Mutating a minibinder against Gadus Protein S100

The target was Protein S100 from Gadus.

Target sequence: MSVLDSIGFLIATFERYAGEDGDKRTLSKPELKKLIQTELKGLIATSKPGEVDKLMDDLDHNKDKLVDFQEYMTFMAAVTMICHEFFTKQ

Starting binder: SMFNMTPKQMKRGLRRLRPFIKRIIRKLRESGDDKEARTYTIILRASKFVVSKIKEQGKDDPEVVELAEELKRMIDEALN

Backbone model:
């Protein structure tokens, strides 16, 4: 598995979930929640009500209640940095 | 992977995350720019999600649970 494959999977994952409402350029809140619960369940858990809502609010910088690809990648980068910090050996 | 961690590895990772999370909280409080503050907030929420998963996987080890809950409390206080 190459870095190119990993980049492709990030893009394809976004497009798989963003297309359900007819606009493949954004994720609605239900779509983001489904993406997190389906694709990231091995890495993250959201155990309290409203946690995805709060994340959505932080990602939605233009206040249109949608998450574009840049905002999705910001979240994916954050998860990646936390995992890297968690597993980095001293 | 997270599925193959021992409780010892979980505790080591959580202890490593503590100073990282403290550093991000400090950066959030010192940020002078809305975009910068939003980025640190997202990092803290992602941290809480990852810590919650570690707690779930290590639920039978009281020290894993304690460490995870400490980190989650730190994040909750910072985001209030």
């Amino acid at each position: 598995m190459s870095v190119l494959d990993s980049i492709g999977f990030l893009i394809a994952t976004f497009e798989r979930y963003a297309g359900e409402d007819g606009d493949k350029r954004t994720l609605s809140k239900p779509e983001l929640k489904k993406l997190i619960q389906t694709e990231l369940k091995g890495l993250i858990a959201t155990s309290k009500p409203g946690e995805v809502d709060k994340l959505m609010d932080d990602l939605d910088h233009n206040k249109d209640k949608l998450v574009d690809f840049q905002e999705y990648m910001t979240f994916m980068a954050a998860v990646t940095m936390i995992c890297h910090e968690f597993f980095t050996k001293q | 992977s997270m599925f193959n961690m021992t409780p010892k590895q979980m505790k080591r990772g959580l202890r490593r995350l503590r100073p990282f999370i403290k550093r991000i909280i400090r950066k959030l409080r010192e940020s002078g720019d809305d975009k910068e503050a939003r980025t640190y907030t997202i990092i803290l929420r992602a941290s809480k999600f990852v810590v919650s998963k570690i707690k779930e996987q290590g639920k039978d080890d009281p020290e894993v649970v304690e460490l995870a809950e400490e980190l989650k409390r730190m994040i909750d206080e910072a985001l209030n």

Every structure and every effect described here comes from computer prediction, and none was measured.

1. I42A shortened a side chain in the binder's second helix that lay against target Asp58, Leu59, Thr74 and Phe75. The prediction was that binding went down. Alanine only grazed target Leu59 and Ala78, probably leaving this largely hydrophobic patch underfilled.

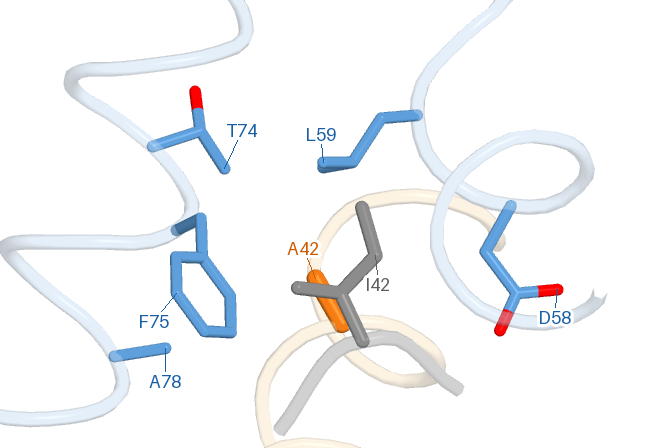
I42A (old side chain gray, new orange) with target Asp58, Leu59, Thr74, Phe75 and Ala78 in blue. Here and below, any dashes link polar atoms that lie close in one sampled model; the text goes by what most predictions agree on, which may be fewer bonds.

2. F3N+R16N+M74I replaced binder Phe3, in the N-terminal loop against target Gly42; Arg16, in the first helix and hydrogen-bonded to the backbone of target Phe86 and Thr88; and Met74, in the third helix away from the interface. Predicted binding was stronger than for the starting design, and this became the current lead. Asn16 kept both hydrogen bonds, while Asn3 and Ile74 made no lasting target contact. The contacts did not explain the gain.

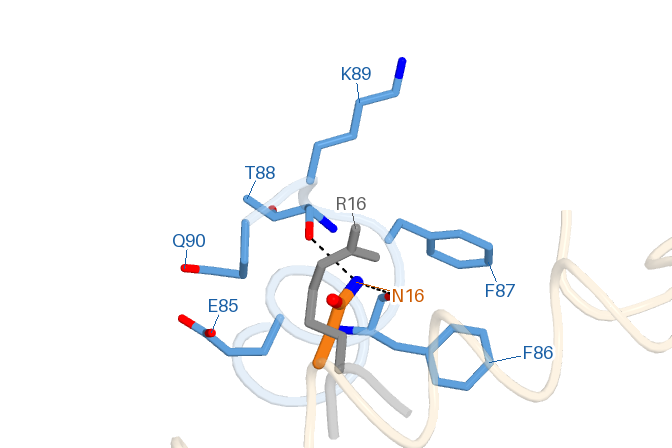
R16N with target residues Glu85 through Gln90.

3. L17F enlarged a first-helix residue resting on target Ile82, Glu85 and Phe86. It appeared to impair predicted binding severely. The ring reached the same partners, but binder Asn16 lost its hydrogen bond to target Phe86, suggesting that the bulk displaced neighbouring contacts.

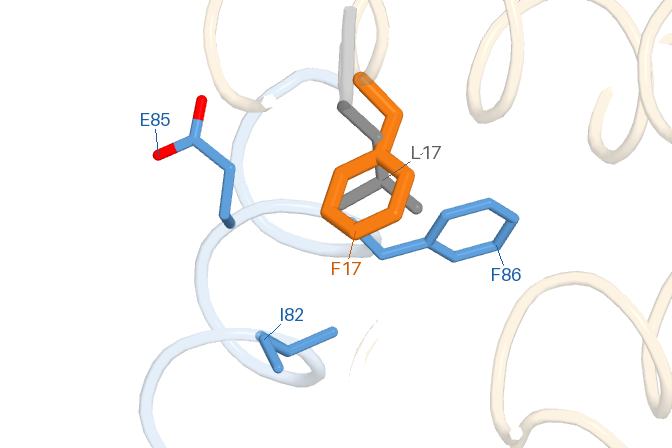
L17F with target Ile82, Glu85 and Phe86.

4. M2D+R12F+S52A changed binder Met2, against target Cys83 and Phe87; Arg12, barely reaching target Gln90; and Ser52, with a backbone hydrogen bond to target Thr46. Computed binding stayed about flat, and the mutations were dropped. Asp2 left the target and Ala52 only brushed target Ala45, while Phe12 met target Lys89 and binder Arg23 paired with target Glu85. Losses and gains may have cancelled.

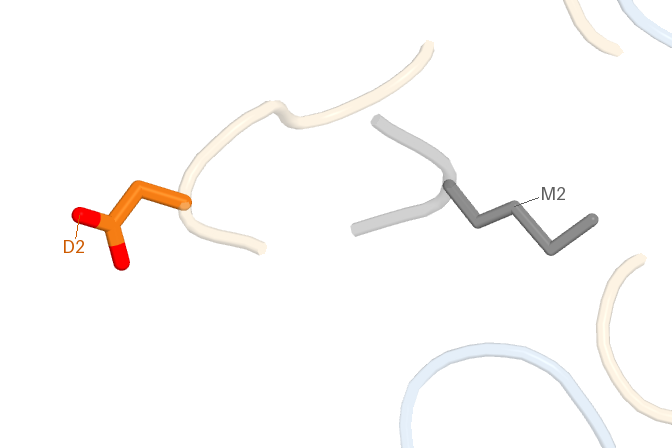
M2D, with the old binder overlaid on the new pose and no target residue near enough to draw.

5. F49L removed a second-helix ring that touched target Leu43, Ile44, Ser47, Glu51, Val52, Leu55 and Phe75. Modelled binding rose above that of the current lead, which this variant replaced. Leu49 kept only target Ile44 but formed a backbone-to-backbone hydrogen bond with target Ala45, and binder Arg23 gained a salt bridge to target Glu85. The smaller side chain may have let the helix settle better against the target loop.

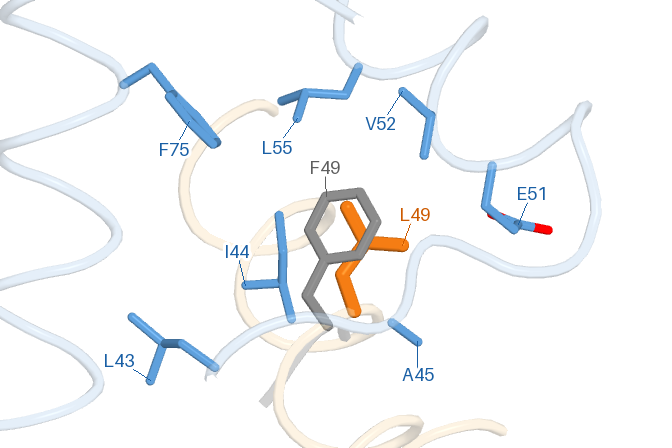
F49L with target Leu43, Ile44, Ala45, Glu51, Val52, Leu55 and Phe75.

6. M5F+R12A+K48R altered binder Met5, a loop residue on target Phe86 and Phe87; the peripheral Arg12, near target Lys89; and Lys48, salt-bridged to target Glu51. The set was predicted to impair binding. Phe5 and Arg48 kept those partners, and Ala12 lost touch. Arg48 also approached the target's own Lys48, so repulsion was one possible cause.

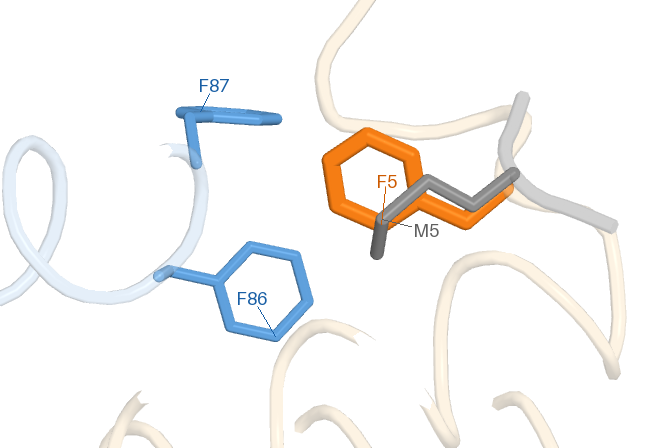
M5F with target Phe86 and Phe87.

7. L17F+E56A revisited binder Leu17, still on target Ile82, Glu85 and Phe86, and trimmed Glu56, which skimmed target Ala45 and Ser47. Predicted binding went sharply down. Ala56 had no stable contact, and binder Asn16 again lost its hydrogen bond to target Phe86. Given step 3, crowding by Phe17 was the likelier cause.

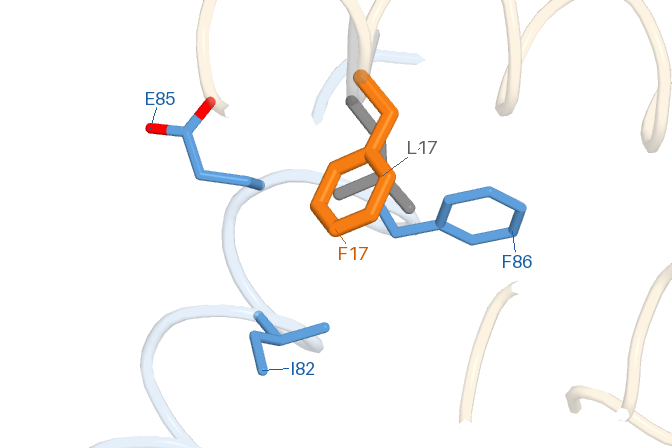
L17F with target Ile82, Glu85 and Phe86.

8. N16R+F20I+L49F changed binder Asn16, bonded to the backbone of target Phe86 and Thr88; Phe20, on target Ile82 and Glu85; and Leu49, at target Ile44 and Ala45. Computed binding was far weaker than for the current lead. Arg16 made neither hydrogen bond, Ile20 kept only target Glu85, and Phe49 regained its broad contacts but gave up the backbone bond. Each could have contributed.

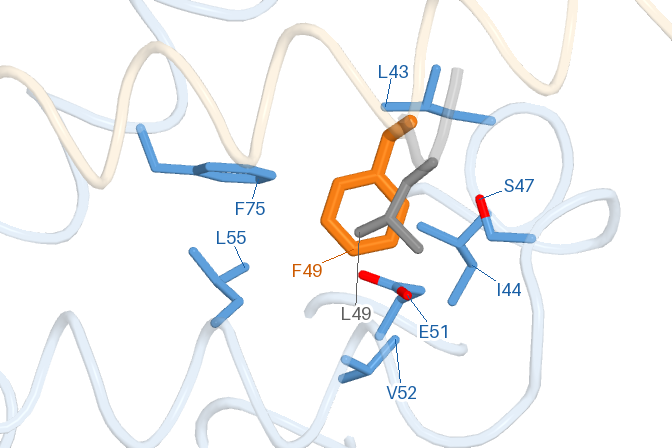
L49F with target Leu43, Ile44, Ser47, Glu51, Val52, Leu55 and Phe75.

9. L14V+A46I replaced binder Leu14, lightly touching target Phe86, and second-helix Ala46, just reaching target Phe75, Ala78, Val79 and Ile82. The pair had little effect on predicted binding and was not kept. Val14 remained marginal, while Ile46 pressed against target Leu55, Phe75, Val79 and Ile82. Binder Leu17 lost target Ile82 and binder Ile43 lost target Ala78, perhaps offsetting the better filling.

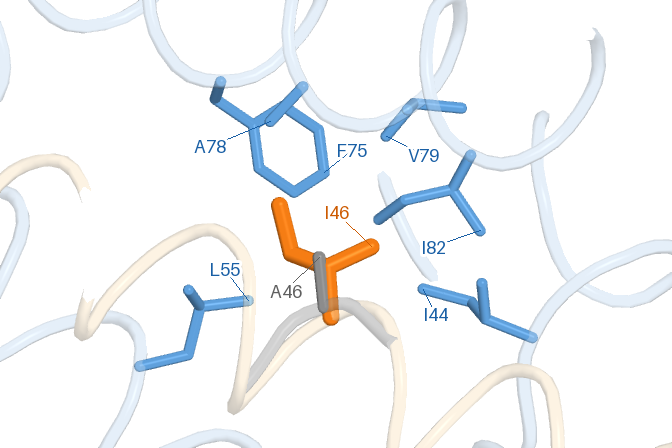
A46I with target Ile44, Leu55, Phe75, Ala78, Val79 and Ile82.

10. I42L+R45M changed binder Ile42, on target Asp58 and Leu59, and Arg45, which lay along target Lys54 and Leu55 and formed a salt bridge with Asp58. Modelled binding dropped steeply. The pose shifted, with Leu42 on target Leu59 and Glu71, and Met45 among target Leu55, Met56, Leu59 and Phe75. Losing the hold on target Asp58 may have let the helix slip.

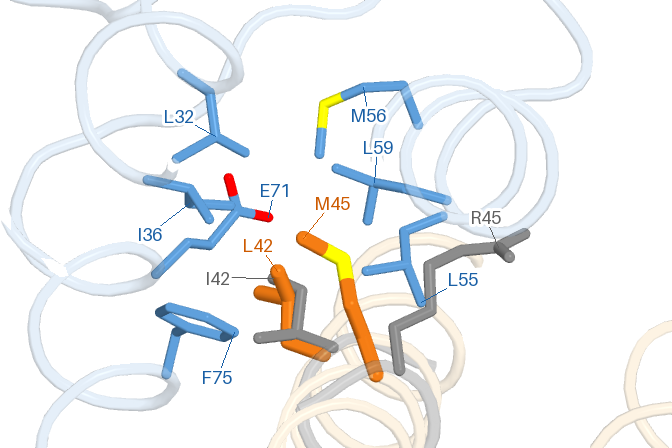
R45M and I42L with target Leu55, Met56, Leu59, Glu71 and Phe75, the old binder overlaid on the new pose.

11. G13Y added a ring where the binder's first helix passed just within reach of target Phe86. Predicted binding fell far below that of the current lead. Tyr13 met target Glu85 and Phe86 and hydrogen-bonded to the Ile82 backbone, but binder Met2 and Met5 lost target Phe87, and binder Asn16 lost its bond to target Phe86. The tyrosine probably acted as a wedge.

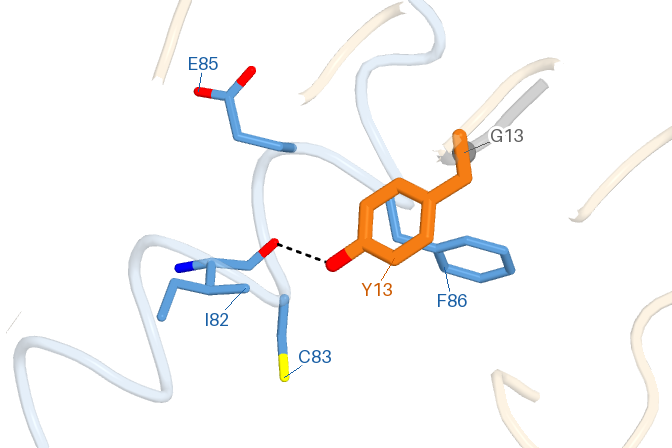
G13Y with target Ile82, Cys83, Glu85 and Phe86.

12. N3F+V50F+K53Q replaced binder Asn3, near target Gly42; Val50, on target Ile82; and Lys53, which ran along target Gly42 to Ala45 and hydrogen-bonded to the Lys41 backbone. Computed binding hardly changed, so the current lead stood. Phe3 rested on target Gly42, and Phe50 spread across target Leu43, Ile44, Ile82, Cys83 and Phe86. Gln53 kept the packing but not the hydrogen bond, possibly cancelling any benefit.

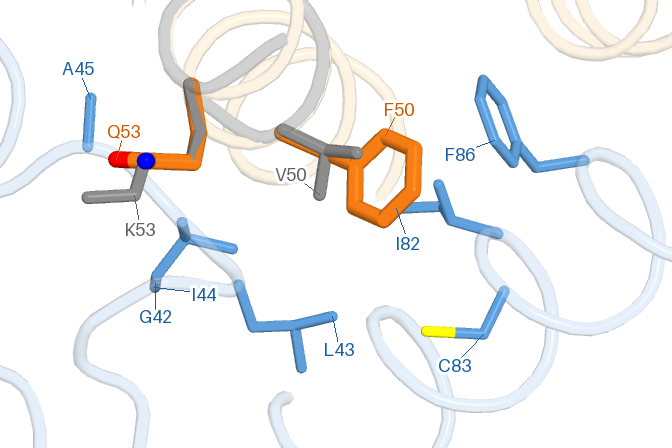
K53Q and V50F with target Gly42 through Ala45, Ile82, Cys83 and Phe86.

13. M2L+L17E+E56K changed binder Met2, on target Leu43 and Phe87; Leu17, on target Ile82, Glu85 and Phe86; and Glu56, at the edge of target Ala45 and Ser47. Predicted binding was heavily reduced. Leu2 added target Phe86, Lys56 made no lasting contact, and Glu17 retained only target Phe86. A carboxylate beside hydrophobic residues and target Glu85 was the most plausible problem, though it was never tried alone.

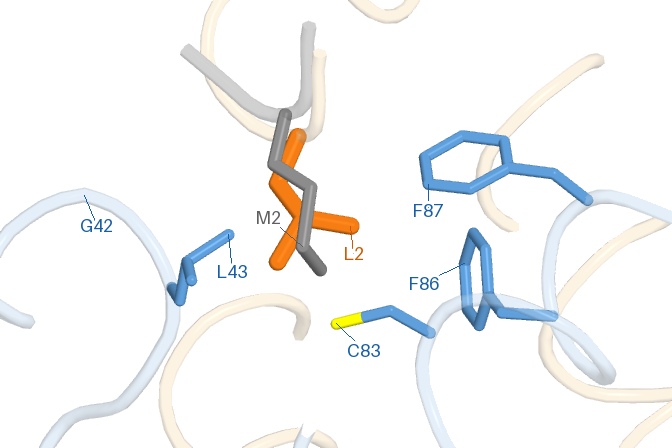
M2L with target Gly42, Leu43, Cys83, Phe86 and Phe87.

14. T39V+A46V altered two second-helix residues: Thr39, off the interface, and Ala46, loosely facing target Phe75, Ala78, Val79 and Ile82. Modelled binding was stronger than for the current lead, and both mutations were carried forward. Val46 engaged all those residues plus target Leu55, while Val39 stayed clear of the target. Valine probably filled the hollow with less disturbance than isoleucine in step 9, although neither was tested alone.

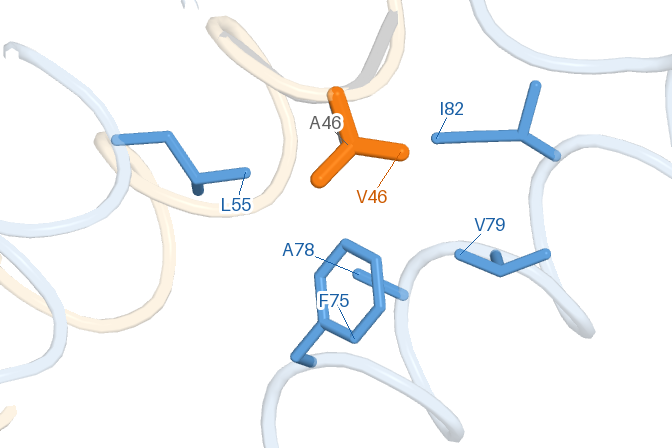
A46V with target Leu55, Phe75, Ala78, Val79 and Ile82.

15. G13V put a modest side chain at the binder glycine that skirted target Phe86. It was predicted to impair binding. Val13 leaned on that ring, but as with tyrosine, binder Met2 and Met5 lost target Phe87 and binder Asn16 lost its bond to target Phe86. Even valine seemed too large here.

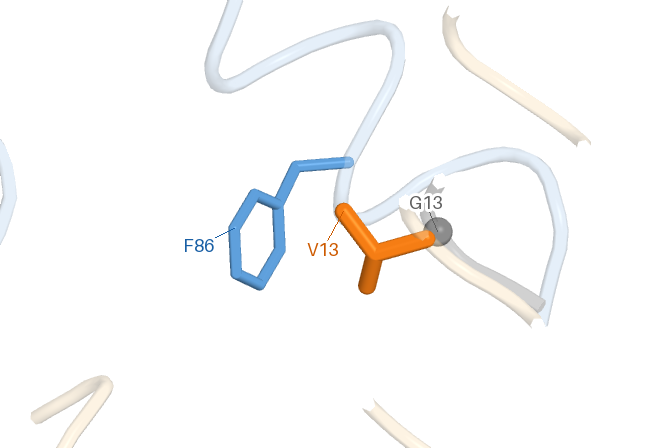
G13V with target Phe86.

16. R45I replaced the binder arginine that lay over target Lys54, Leu55 and Asp58 and paired with the aspartate. Computed binding went down. Ile45 touched the same residues without the salt bridge, and binder Lys48 lost its bridge to target Glu51. As step 10 had hinted, hydrophobic contact apparently could not replace the charge pair.

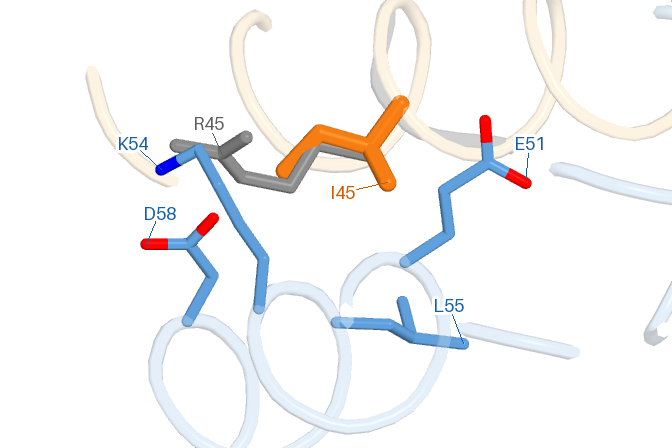
R45I with target Glu51, Lys54, Leu55 and Asp58.

17. I42T introduced a smaller, polar residue where binder Ile42 met target Asp58, Leu59 and Thr74. Predicted binding was weaker than for the current lead. Thr42 held only target Leu59, and binder Arg38 came away from target Asp58. Like alanine, threonine probably offered too little hydrophobic surface.

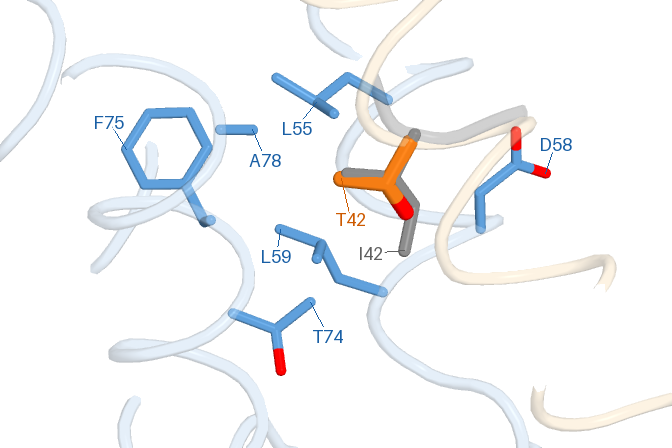
I42T with target Leu55, Asp58, Leu59, Thr74, Phe75 and Ala78.

The best design came from step 14 and carried F3N+R16N+T39V+A46V+F49L+M74I. It was predicted to bind far better than the starting binder, with a confidently modelled interface.

Final binder: SMNNMTPKQMKRGLRNLRPFIKRIIRKLRESGDDKEARVYTIILRVSKLVVSKIKEQGKDDPEVVELAEELKRIIDEALN

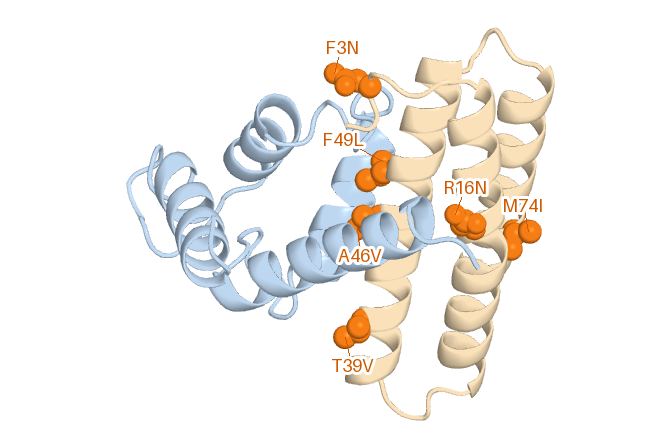
The final complex, with the target pale blue, the binder pale orange and the changed side chains as orange spheres.

Overall, the predictions favored medium-sized aliphatic side chains against this target's hydrophobic surface: binder Leu17 on target Ile82 and Phe86, Ile42 on target Leu59, Val46 in the hollow around target Phe75 and Val79, and Leu49 on target Ile44. Around these they favored binder Arg45 paired with target Asp58, and the best design also used Asn16 to bond to the backbone of target Phe86 and Thr88. They argued against adding a side chain at binder Gly13, placing a ring or probably an acid at 17, shrinking Ile42, or removing the charge at 45. Extra contacts did not help when they displaced existing ones.